# Mutating a nanobody against a BolA family transcriptional regulator

The target, a BolA family transcriptional regulator from unclassified Betaproteobacteria: MNKLIDEIEKKLRSNLNPTEFDIWDESDAHKGHAGATDGASHFFVRVVSSKFTNLNRVQRHKLVYGLLDGYIPKKIHALSIQAITPDESKL

The starting binder, a 116-residue nanobody (VHH): EVQLVESGGGLVQAGGSLGLSCSASGLVSSIKGMGWYRQAPGKQREFVARITRGGVIRYADTVKGRFTISRDNAKNTVYLQMNSLKPEDTAVYYCSSLLPTYETYWGQGTLVTVSS

In silico complex, binder last:
Amino acid sequence: MNKLIDEIEKKLRSNLNPTEFDIWDESDAHKGHAGATDGASHFFVRVVSSKFTNLNRVQRHKLVYGLLDGYIPKKIHALSIQAITPDESKL
Amino acid sequence: EVQLVESGGGLVQAGGSLGLSCSASGLVSSIKGMGWYRQAPGKQREFVARITRGGVIRYADTVKGRFTISRDNAKNTVYLQMNSLKPEDTAVYYCSSLLPTYETYWGQGTLVTVSS
């Protein structure tokens, strides 16, 4: 589980060069009841990147999902994404 | 809507300690996580620490071993204990919260100044 998070983080950081990044497993990782450790994992990711400029929400999600090709759905069951630009993240 | 109020900032000498707190009010039952970011003058805001509703903690590498985040679930309050402070830790510290709608809410910021 922690190794998968590290792999996702490395992949997204290297391709999106984010100014802010966070990722965690949303409670579902400890549901053991849904199966062995990796088959039902839900992750949340926050990515602030200028690479999202001029992309709408659907395009941003497709970009992030595309970077994780090979992980979804096999290792990542679900991914909740906050994908915003630096200008959108300001107070 | 969530409102966040930070407190505890101030002036401290290098090597010293300071504790920050952040109280959340409003629609607090849906908060997925709370944390701290900081912004030094002329720099981009950077991640410091966060704790999820499930208690999972993450720290930035630059603060690991010196800062401790904790949460009082009953009070919807998050704390940041900062030890072994360095001048490089000087910044405005912002409390943050993440809602299920993927909105991030921010406090007003509290200034921490670490003098040499």
């Amino acid at each position: 589980m922690n190794k998968l998070i590290d792999e996702i983080e490395k992949k997204l950081r290297s391709n999106l060069n984010p100014t802010e990044f966070d990722i965690w497993d949303e409670s579902d990782a400890h549901k053991g009841h849904a199966g062995a450790t990796d088959g039902a994992s839900h992750f949340f990711v926050r990515v602030v990147s200028s690479k999202f400029t001029n992309l709408n929400r659907v395009q941003r999600h497709k970009l992030v999902y595309g970077l994780l090709d090979g992980y979804i759905p096999k290792k990542i069951h679900a991914l909740s994404i906050q994908a915003i630009t630096p200008d959108e993240s300001k107070l | 809507e969530v409102q966040l109020v930070e407190s505890g900032g101030g002036l401290v000498q290098a090597g010293g300690s300071l504790g920050l707190s952040c109280s959340a009010s409003g629609l607090v039952s849906s908060i997925k996580g709370m944390g701290w970011y900081r912004q030094a003058p002329g720099k981009q805001r950077e991640f410091v620490a966060r704790i999820t509703r499930g208690g999972v903690i993450r720290y930035a590498d630059t603060v690991k071993g010196r800062f401790t985040i904790s949460r009082d679930n009953a009070k919807n309050t998050v704390y940041l204990q900062m030890n072994s402070l360095k001048p490089e830790d000087t910044a405005v510290y912002y409390c943050s919260s993440l809602l299920p709608t993927y909105e991030t809410y921010w406090g007003q910021g509290t200034l921490v100044t670490v003098s040499s």

The site centres on the target's strands, including E20, D22, W24, F44, R46 and Q82, with E26 and L91 in loops. The starting binder meets it with its CDR loops and part of its framework. Numbering runs sequentially along each chain and follows no antibody scheme.

All structures and outcomes here are computed, and none has experimental confirmation. Every mutation is in the binder, and each design is built on and compared with the reference, the most favorable design up to that point.

## T52F/R58F

Is T52F/R58F predicted to improve binding to the target?

Result: No, it makes predicted binding worse. In the reference, CDR2 residue T52 rests against the target's W24, while R58 forms salt bridges with the target's E9 and D22. The variant cannot be placed reliably, so its contacts are unknown. Lost charge pairing and added bulk are both possible causes.

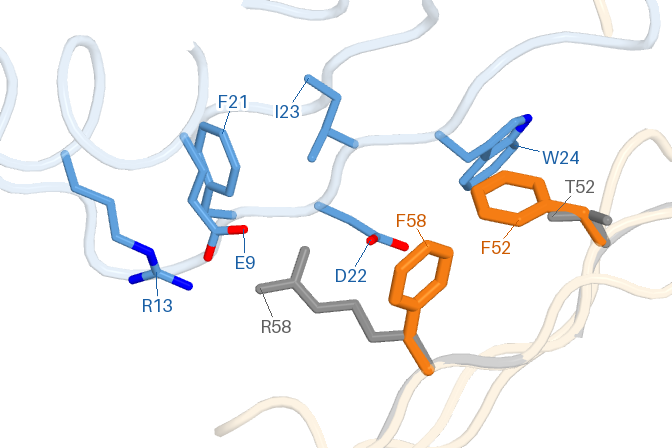
T52F/R58F is overlaid on the earlier pose near target E9, D22 and W24, with old side chains gray, new ones orange and target residues blue. These views use one predicted model apiece and draw its polar contacts as dashes; the text follows the consensus of the predictions, so the two can differ.

## K32H/L99M

Does the K32H/L99M variant retain, exceed or fall short of the reference's predicted binding?

Result: It exceeds it and becomes the reference. In CDR1, K32 had a salt bridge with the target's E26; H32 hydrogen-bonds to E26 and lies against both it and the target's F44. In CDR3, L99 had no consistent contact, whereas M99 makes a backbone hydrogen bond to the target's Q82.

The pose also shifts, bringing binder Q39 and R45 against target L91 and costing binder R50 its hydrogen bond to the backbone of target I23. This design alone cannot divide the credit.

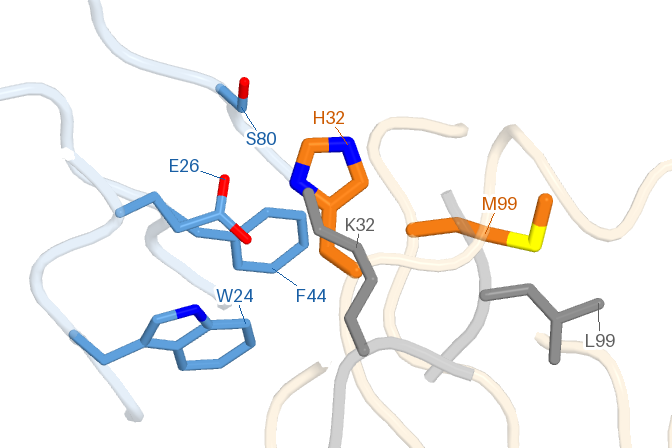
K32H/L99M is shown with target W24, E26, F44 and S80.

## H32K

Would you expect H32K to loosen this binder's hold on the target?

Result: Yes, the modelled hold loosens. Lysine restores the salt bridge with the target's E26 but gives up histidine's close fit against E26 and F44. Binder R53 also loses its own bridge to E26. With M99 unchanged, this isolates a preference for histidine, probably because its ring offers both a hydrogen bond and a flat packing surface.

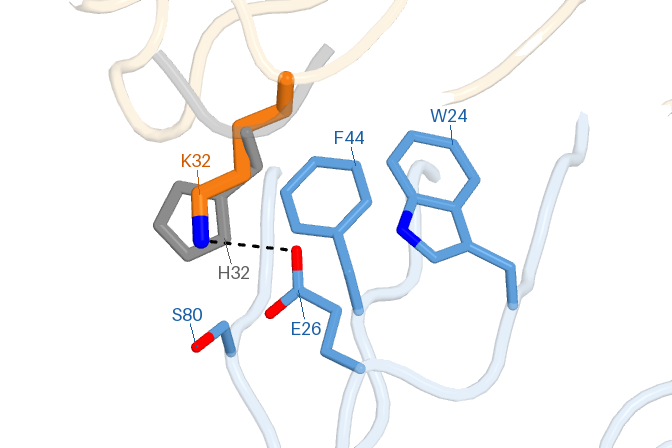
H32K is shown beside target W24, E26 and F44.

## R58K/T101A

Is R58K/T101A predicted to make this binder stickier?

Result: No, it is predicted to be much less sticky. Binder R58 had paired with the target's D22, and CDR3 residue T101 only grazed target residues I81 to I84. No dependable pose emerges. Lysine keeps the charge but lacks arginine's broad hydrogen-bonding tip, which may matter, though T101A could also be responsible.

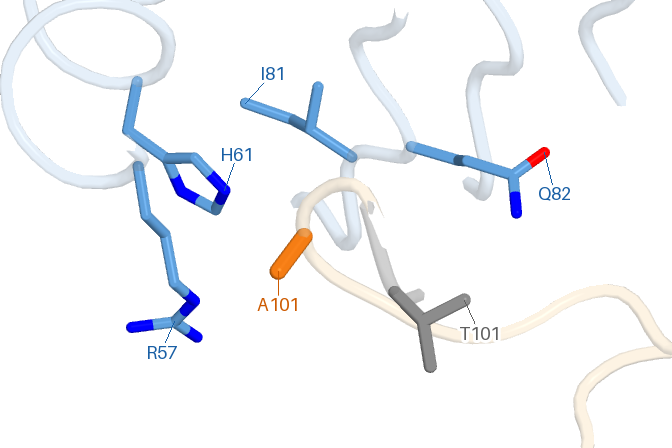
T101A is shown near target R57, H61, I81 and Q82.

## L98Y

What is the expected affinity change for L98Y?

Result: An increase, and L98Y is carried forward. In the reference, CDR3 residue L98 contacts only the target's W24. Tyrosine keeps that contact and also reaches the target's F44 and R46. Its larger ring plausibly covers more of this patch, where aromatic rings and an arginine all offer good surfaces to lean on.

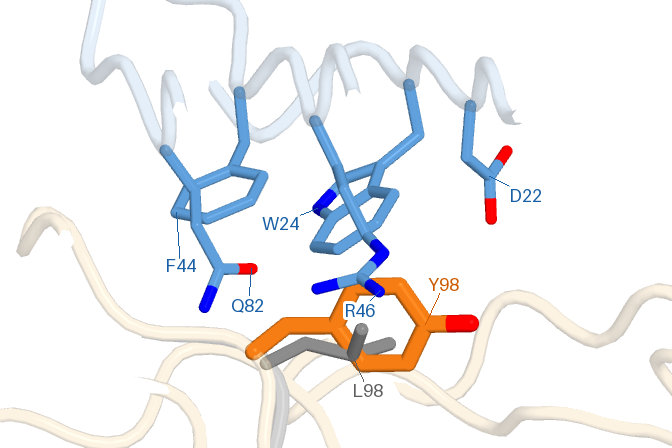
L98Y is shown with target W24, F44 and R46.

## M99L/P100Y

Does M99L/P100Y improve predicted binding?

Result: No, it makes it far worse. L99 keeps the backbone hydrogen bond to the target's Q82, so that bond does not require methionine. Neighboring P100 had sat against the target's F44; Y100 instead touches and hydrogen-bonds to the target's S80. Binder Q39 loses contact with target L91. Proline restricts the backbone, so removing it may unsettle CDR3, but the mutations are not separated here.

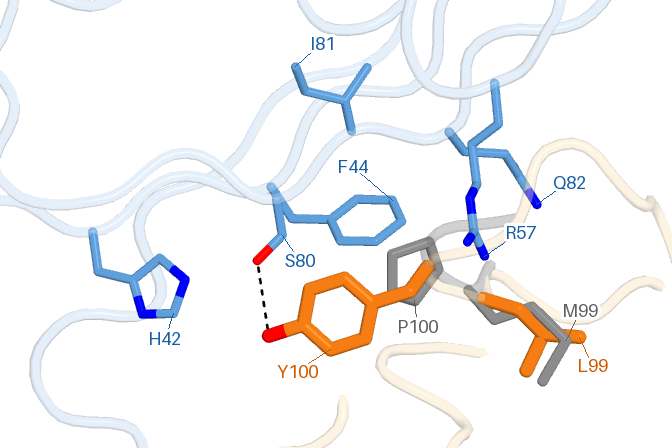
M99L/P100Y is shown near target F44, S80 and Q82.

## H32K/P100L

How does H32K/P100L compare with the reference in predicted binding?

Result: It falls short. K32 only brushes the target's W24 and E26, losing the hydrogen bond and close fit of H32. L100 touches the target's F44 as proline did, while binder Q39 and R45 lose contact with target L91. Since H32K was already unfavorable alone, the share due to leucine is unclear.

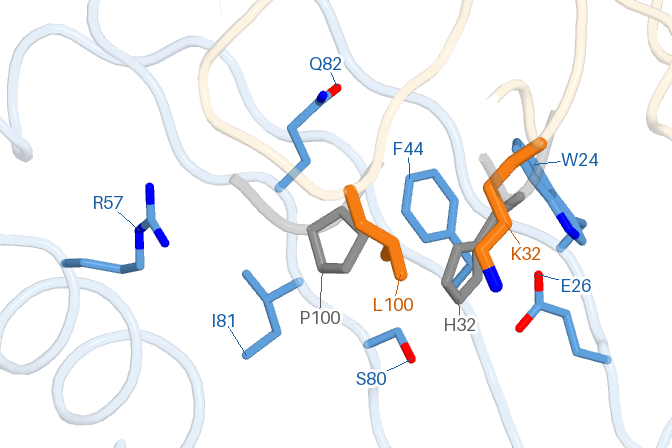
H32K/P100L is shown with target W24, E26 and F44.

## Y98F/P100Y

Would you expect Y98F/P100Y to loosen the binder's hold?

Result: Yes, the predicted hold loosens greatly. Y98 had spanned the target's W24, F44 and R46, with P100 also against F44, and the variant has no trustworthy placement. Phenylalanine removes only a hydroxyl, while P100Y has appeared in another large drop. That casts suspicion on position 100 without showing that Y98F is harmless.

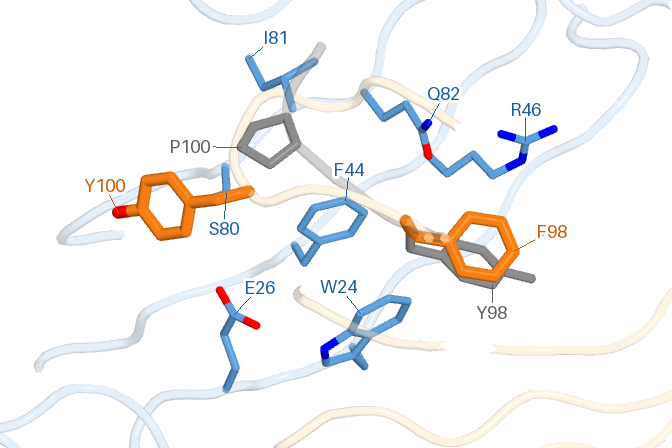
Y98F/P100Y is overlaid on the earlier pose near target W24, F44, R46 and S80.

## R50Y/Y98I

Does R50Y/Y98I make the binder stickier in the prediction?

Result: No, far less sticky. CDR2 residue R50 had formed a salt bridge with the target's D22 and leaned on its W24. Tyrosine cannot supply that charge, and isoleucine at 98 lacks the ring that covered target W24, F44 and R46. The complex is too uncertain to show which loss matters more.

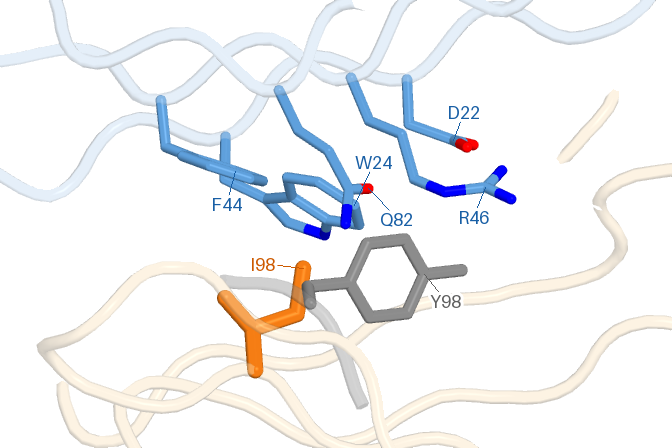
Y98I is shown near target W24, F44 and R46.

## Y102R

What affinity change is expected for Y102R?

Result: None to speak of, so the reference keeps Y102. This CDR3 tyrosine only skims the target around R57, R60 and E88. Arginine lies against target R57 and R60 and forms a salt bridge with E88, but it also puts positive charge close to R60. Attraction and repulsion may roughly cancel.

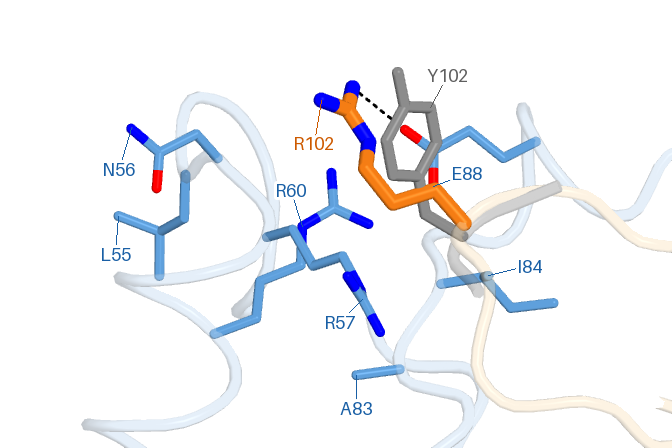
Y102R is shown with target R57, R60 and E88.

## T52S/T104D

Is T52S/T104D predicted to improve binding?

Result: Yes, and both mutations enter the reference. CDR3 residue T104 made only glancing contacts. D104 forms a salt bridge with the target's R46, hydrogen-bonds to its Q82 and S89, and fits against I84 and S89. A carboxylate suits this cluster of positive charge and hydrogen-bond donors.

S52 touches the target's W24 as threonine did. Nearby, binder V56 now reaches W24, and binder R50 regains its bond to the backbone of target I23. Both regions gain contacts, so neither mutation can claim the improvement alone.

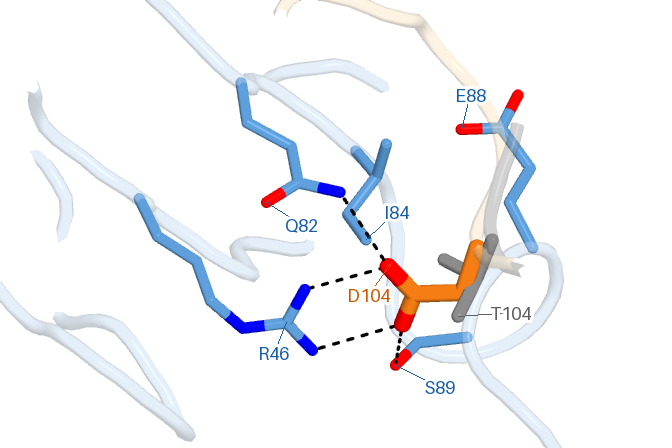
T104D is shown with target R46, Q82, I84 and S89.

## P100F

Does P100F retain, exceed or fall short of the reference's computed binding?

Result: It falls far short. In this reference, P100 makes a backbone hydrogen bond to the target's R57. F100 keeps it and adds contact with the target's S80. Elsewhere, however, binder R53 loses its salt bridge with target E26, and binder R45 and D104 each lose an interaction with target S89. This single mutation suggests that proline's compact, rigid shape helps seat the rest of the interface.

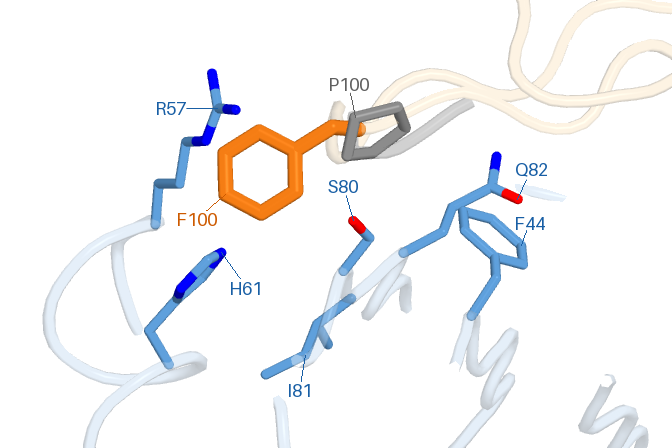
P100F is shown near target F44, R57 and S80.

## G33S/Y98A

Would you expect G33S/Y98A to loosen the hold on the target?

Result: Yes, a much looser hold is predicted, with no credible pose. Alanine removes the ring that lay across the target's W24, F44 and R46. Serine adds a side chain in CDR1 where G33 lightly touched target W24. Losing the ring is a plausible cause, but crowding at 33 could contribute.

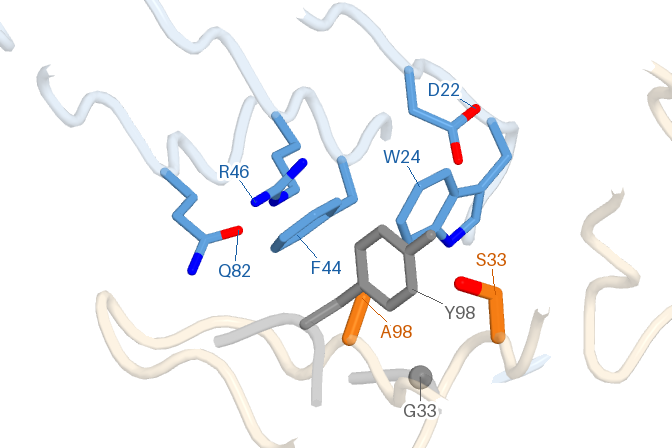
G33S/Y98A is shown with target W24, F44 and R46.

## M99L/D104I

Is M99L/D104I expected to make the binder stickier?

Result: No, it is expected to be much less sticky. Isoleucine cannot reproduce D104's salt bridge with the target's R46 or its side-chain hydrogen bonding near Q82 and S89. Whether L99 keeps M99's backbone bond to target Q82 is unknown, because the pose is unresolved. M99L has also appeared in an earlier large drop, so both mutations remain suspects.

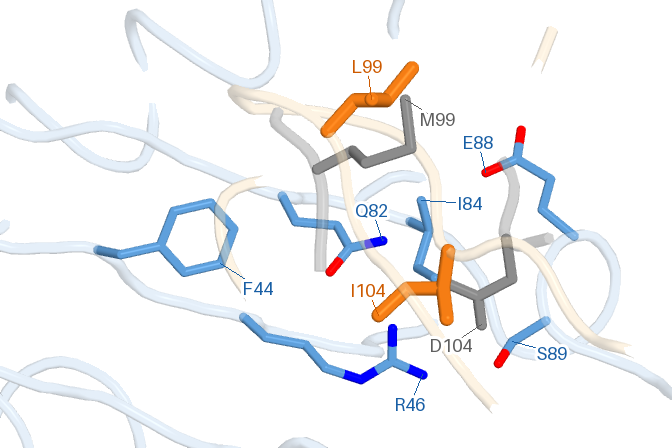
M99L/D104I is overlaid on the earlier pose near target R46, Q82 and S89.

## R50G/R53W

What is the expected affinity change for R50G/R53W?

Result: A large decrease. R50 had engaged the target's D22, W24 and I23 backbone, while R53 paired with the target's E26. The variant cannot be positioned with confidence. Both mutations strip positive charge from CDR2 opposite acidic target residues, a likely reason for the loss.

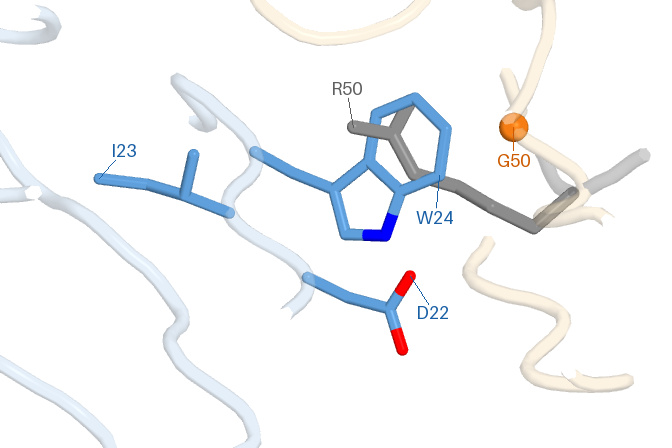
R50G is shown beside target D22, I23 and W24.

## H32K/M99G

Does H32K/M99G improve modelled binding?

Result: No, it makes it far worse. Here K32 keeps histidine's contact with the target's E26 and F44 and forms a salt bridge with E26, yet binder R53 again loses its bridge to that residue. G99 loses M99's backbone bond to target Q82 and only grazes it, and binder R45 loses interactions with target S89. A flexible glycine may loosen CDR3, adding to the cost of lysine.

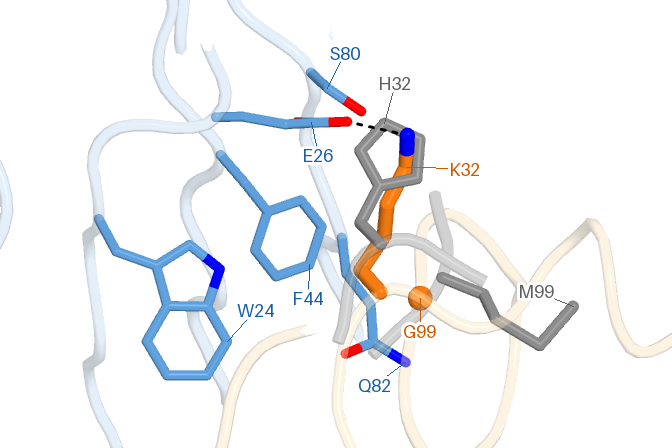
H32K/M99G is shown with target E26, F44 and Q82.

## R50P/R58S

Where does R50P/R58S stand against the reference in predicted binding?

Result: Far short of it, with no reliable arrangement of the two chains. Both arginines had formed salt bridges with the target's D22, and R50 also contacted target I23 and W24. Neither replacement is charged, which probably leaves D22 without a partner. Proline may also distort the binder's strand.

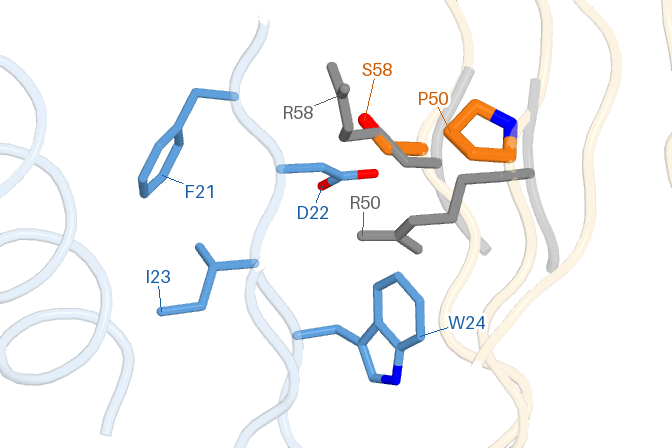
R50P/R58S is overlaid on the earlier pose near target D22, I23 and W24.

## P100Y/D104K

Would you expect P100Y/D104K to loosen the binder's hold?

Result: Yes, the computed hold is far looser, and the pose is uncertain. P100, whose backbone bonded to the target's R57, gives way to a bulky ring. Lysine at 104 puts positive charge where aspartate paired with the target's R46 and bonded to Q82 and S89. Either disturbed loop shape or charge repulsion could explain the drop.

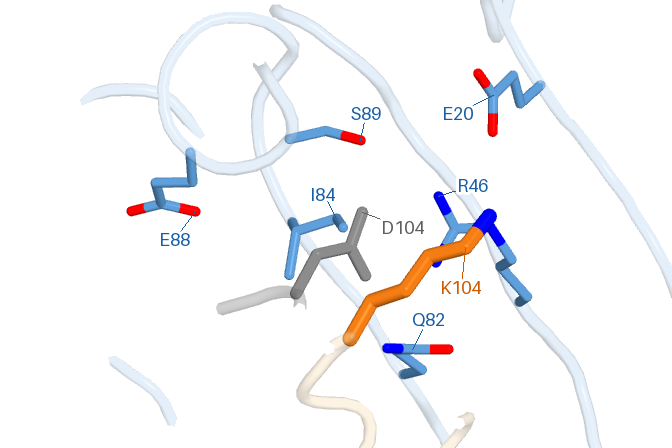
D104K is overlaid on the earlier pose near target R46, Q82 and S89.

## The final design and what the target wants

The best design overall carries K32H/T52S/L98Y/L99M/T104D: EVQLVESGGGLVQAGGSLGLSCSASGLVSSIHGMGWYRQAPGKQREFVARISRGGVIRYADTVKGRFTISRDNAKNTVYLQMNSLKPEDTAVYYCSSYMPTYEDYWGQGTLVTVSS

Its predicted binding is far better than that of the starting binder, though the modelled interface is only moderately confident.

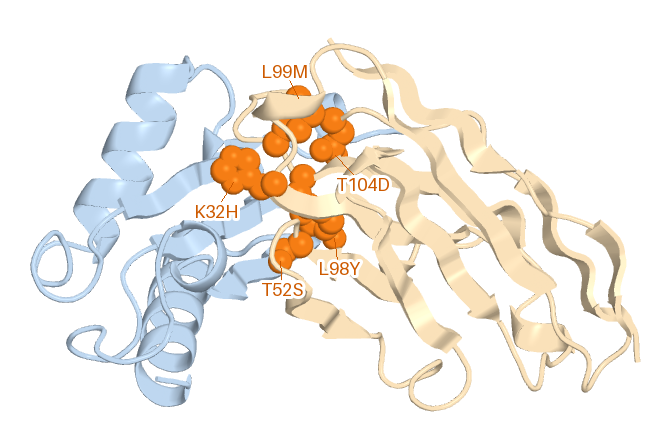
The final complex is shown with the target pale blue, the binder pale orange and the side chains that differ from the start as orange spheres.

The predictions favor ring-shaped side chains against the target's aromatic patch: tyrosine at binder 98, across target W24, F44 and R46, and histidine at binder 32, against target F44 and E26. They also favor keeping proline at 100. Each of these preferences is supported by a single mutation.

Around that patch, they favor matched charges: arginines at binder 50 and 58 for target D22, arginine at 53 for E26, and aspartate at 104 for R46. This evidence comes from paired mutations, as does the support for serine at 52 and methionine at 99. The binder's framework completes the interface, with Y37 and R45 meeting target E20, and R45, Y94 and W106 against target L91; none of these was mutated.

The designs predicted to fare poorly warn against lysine at 32 and a large ring at 100 and, less directly, against shrinking 98 or removing the paired charges. A new contact is not enough by itself: the salt bridge from binder R102 brings no predicted gain, and the extra contact from binder F100 comes with a large predicted loss.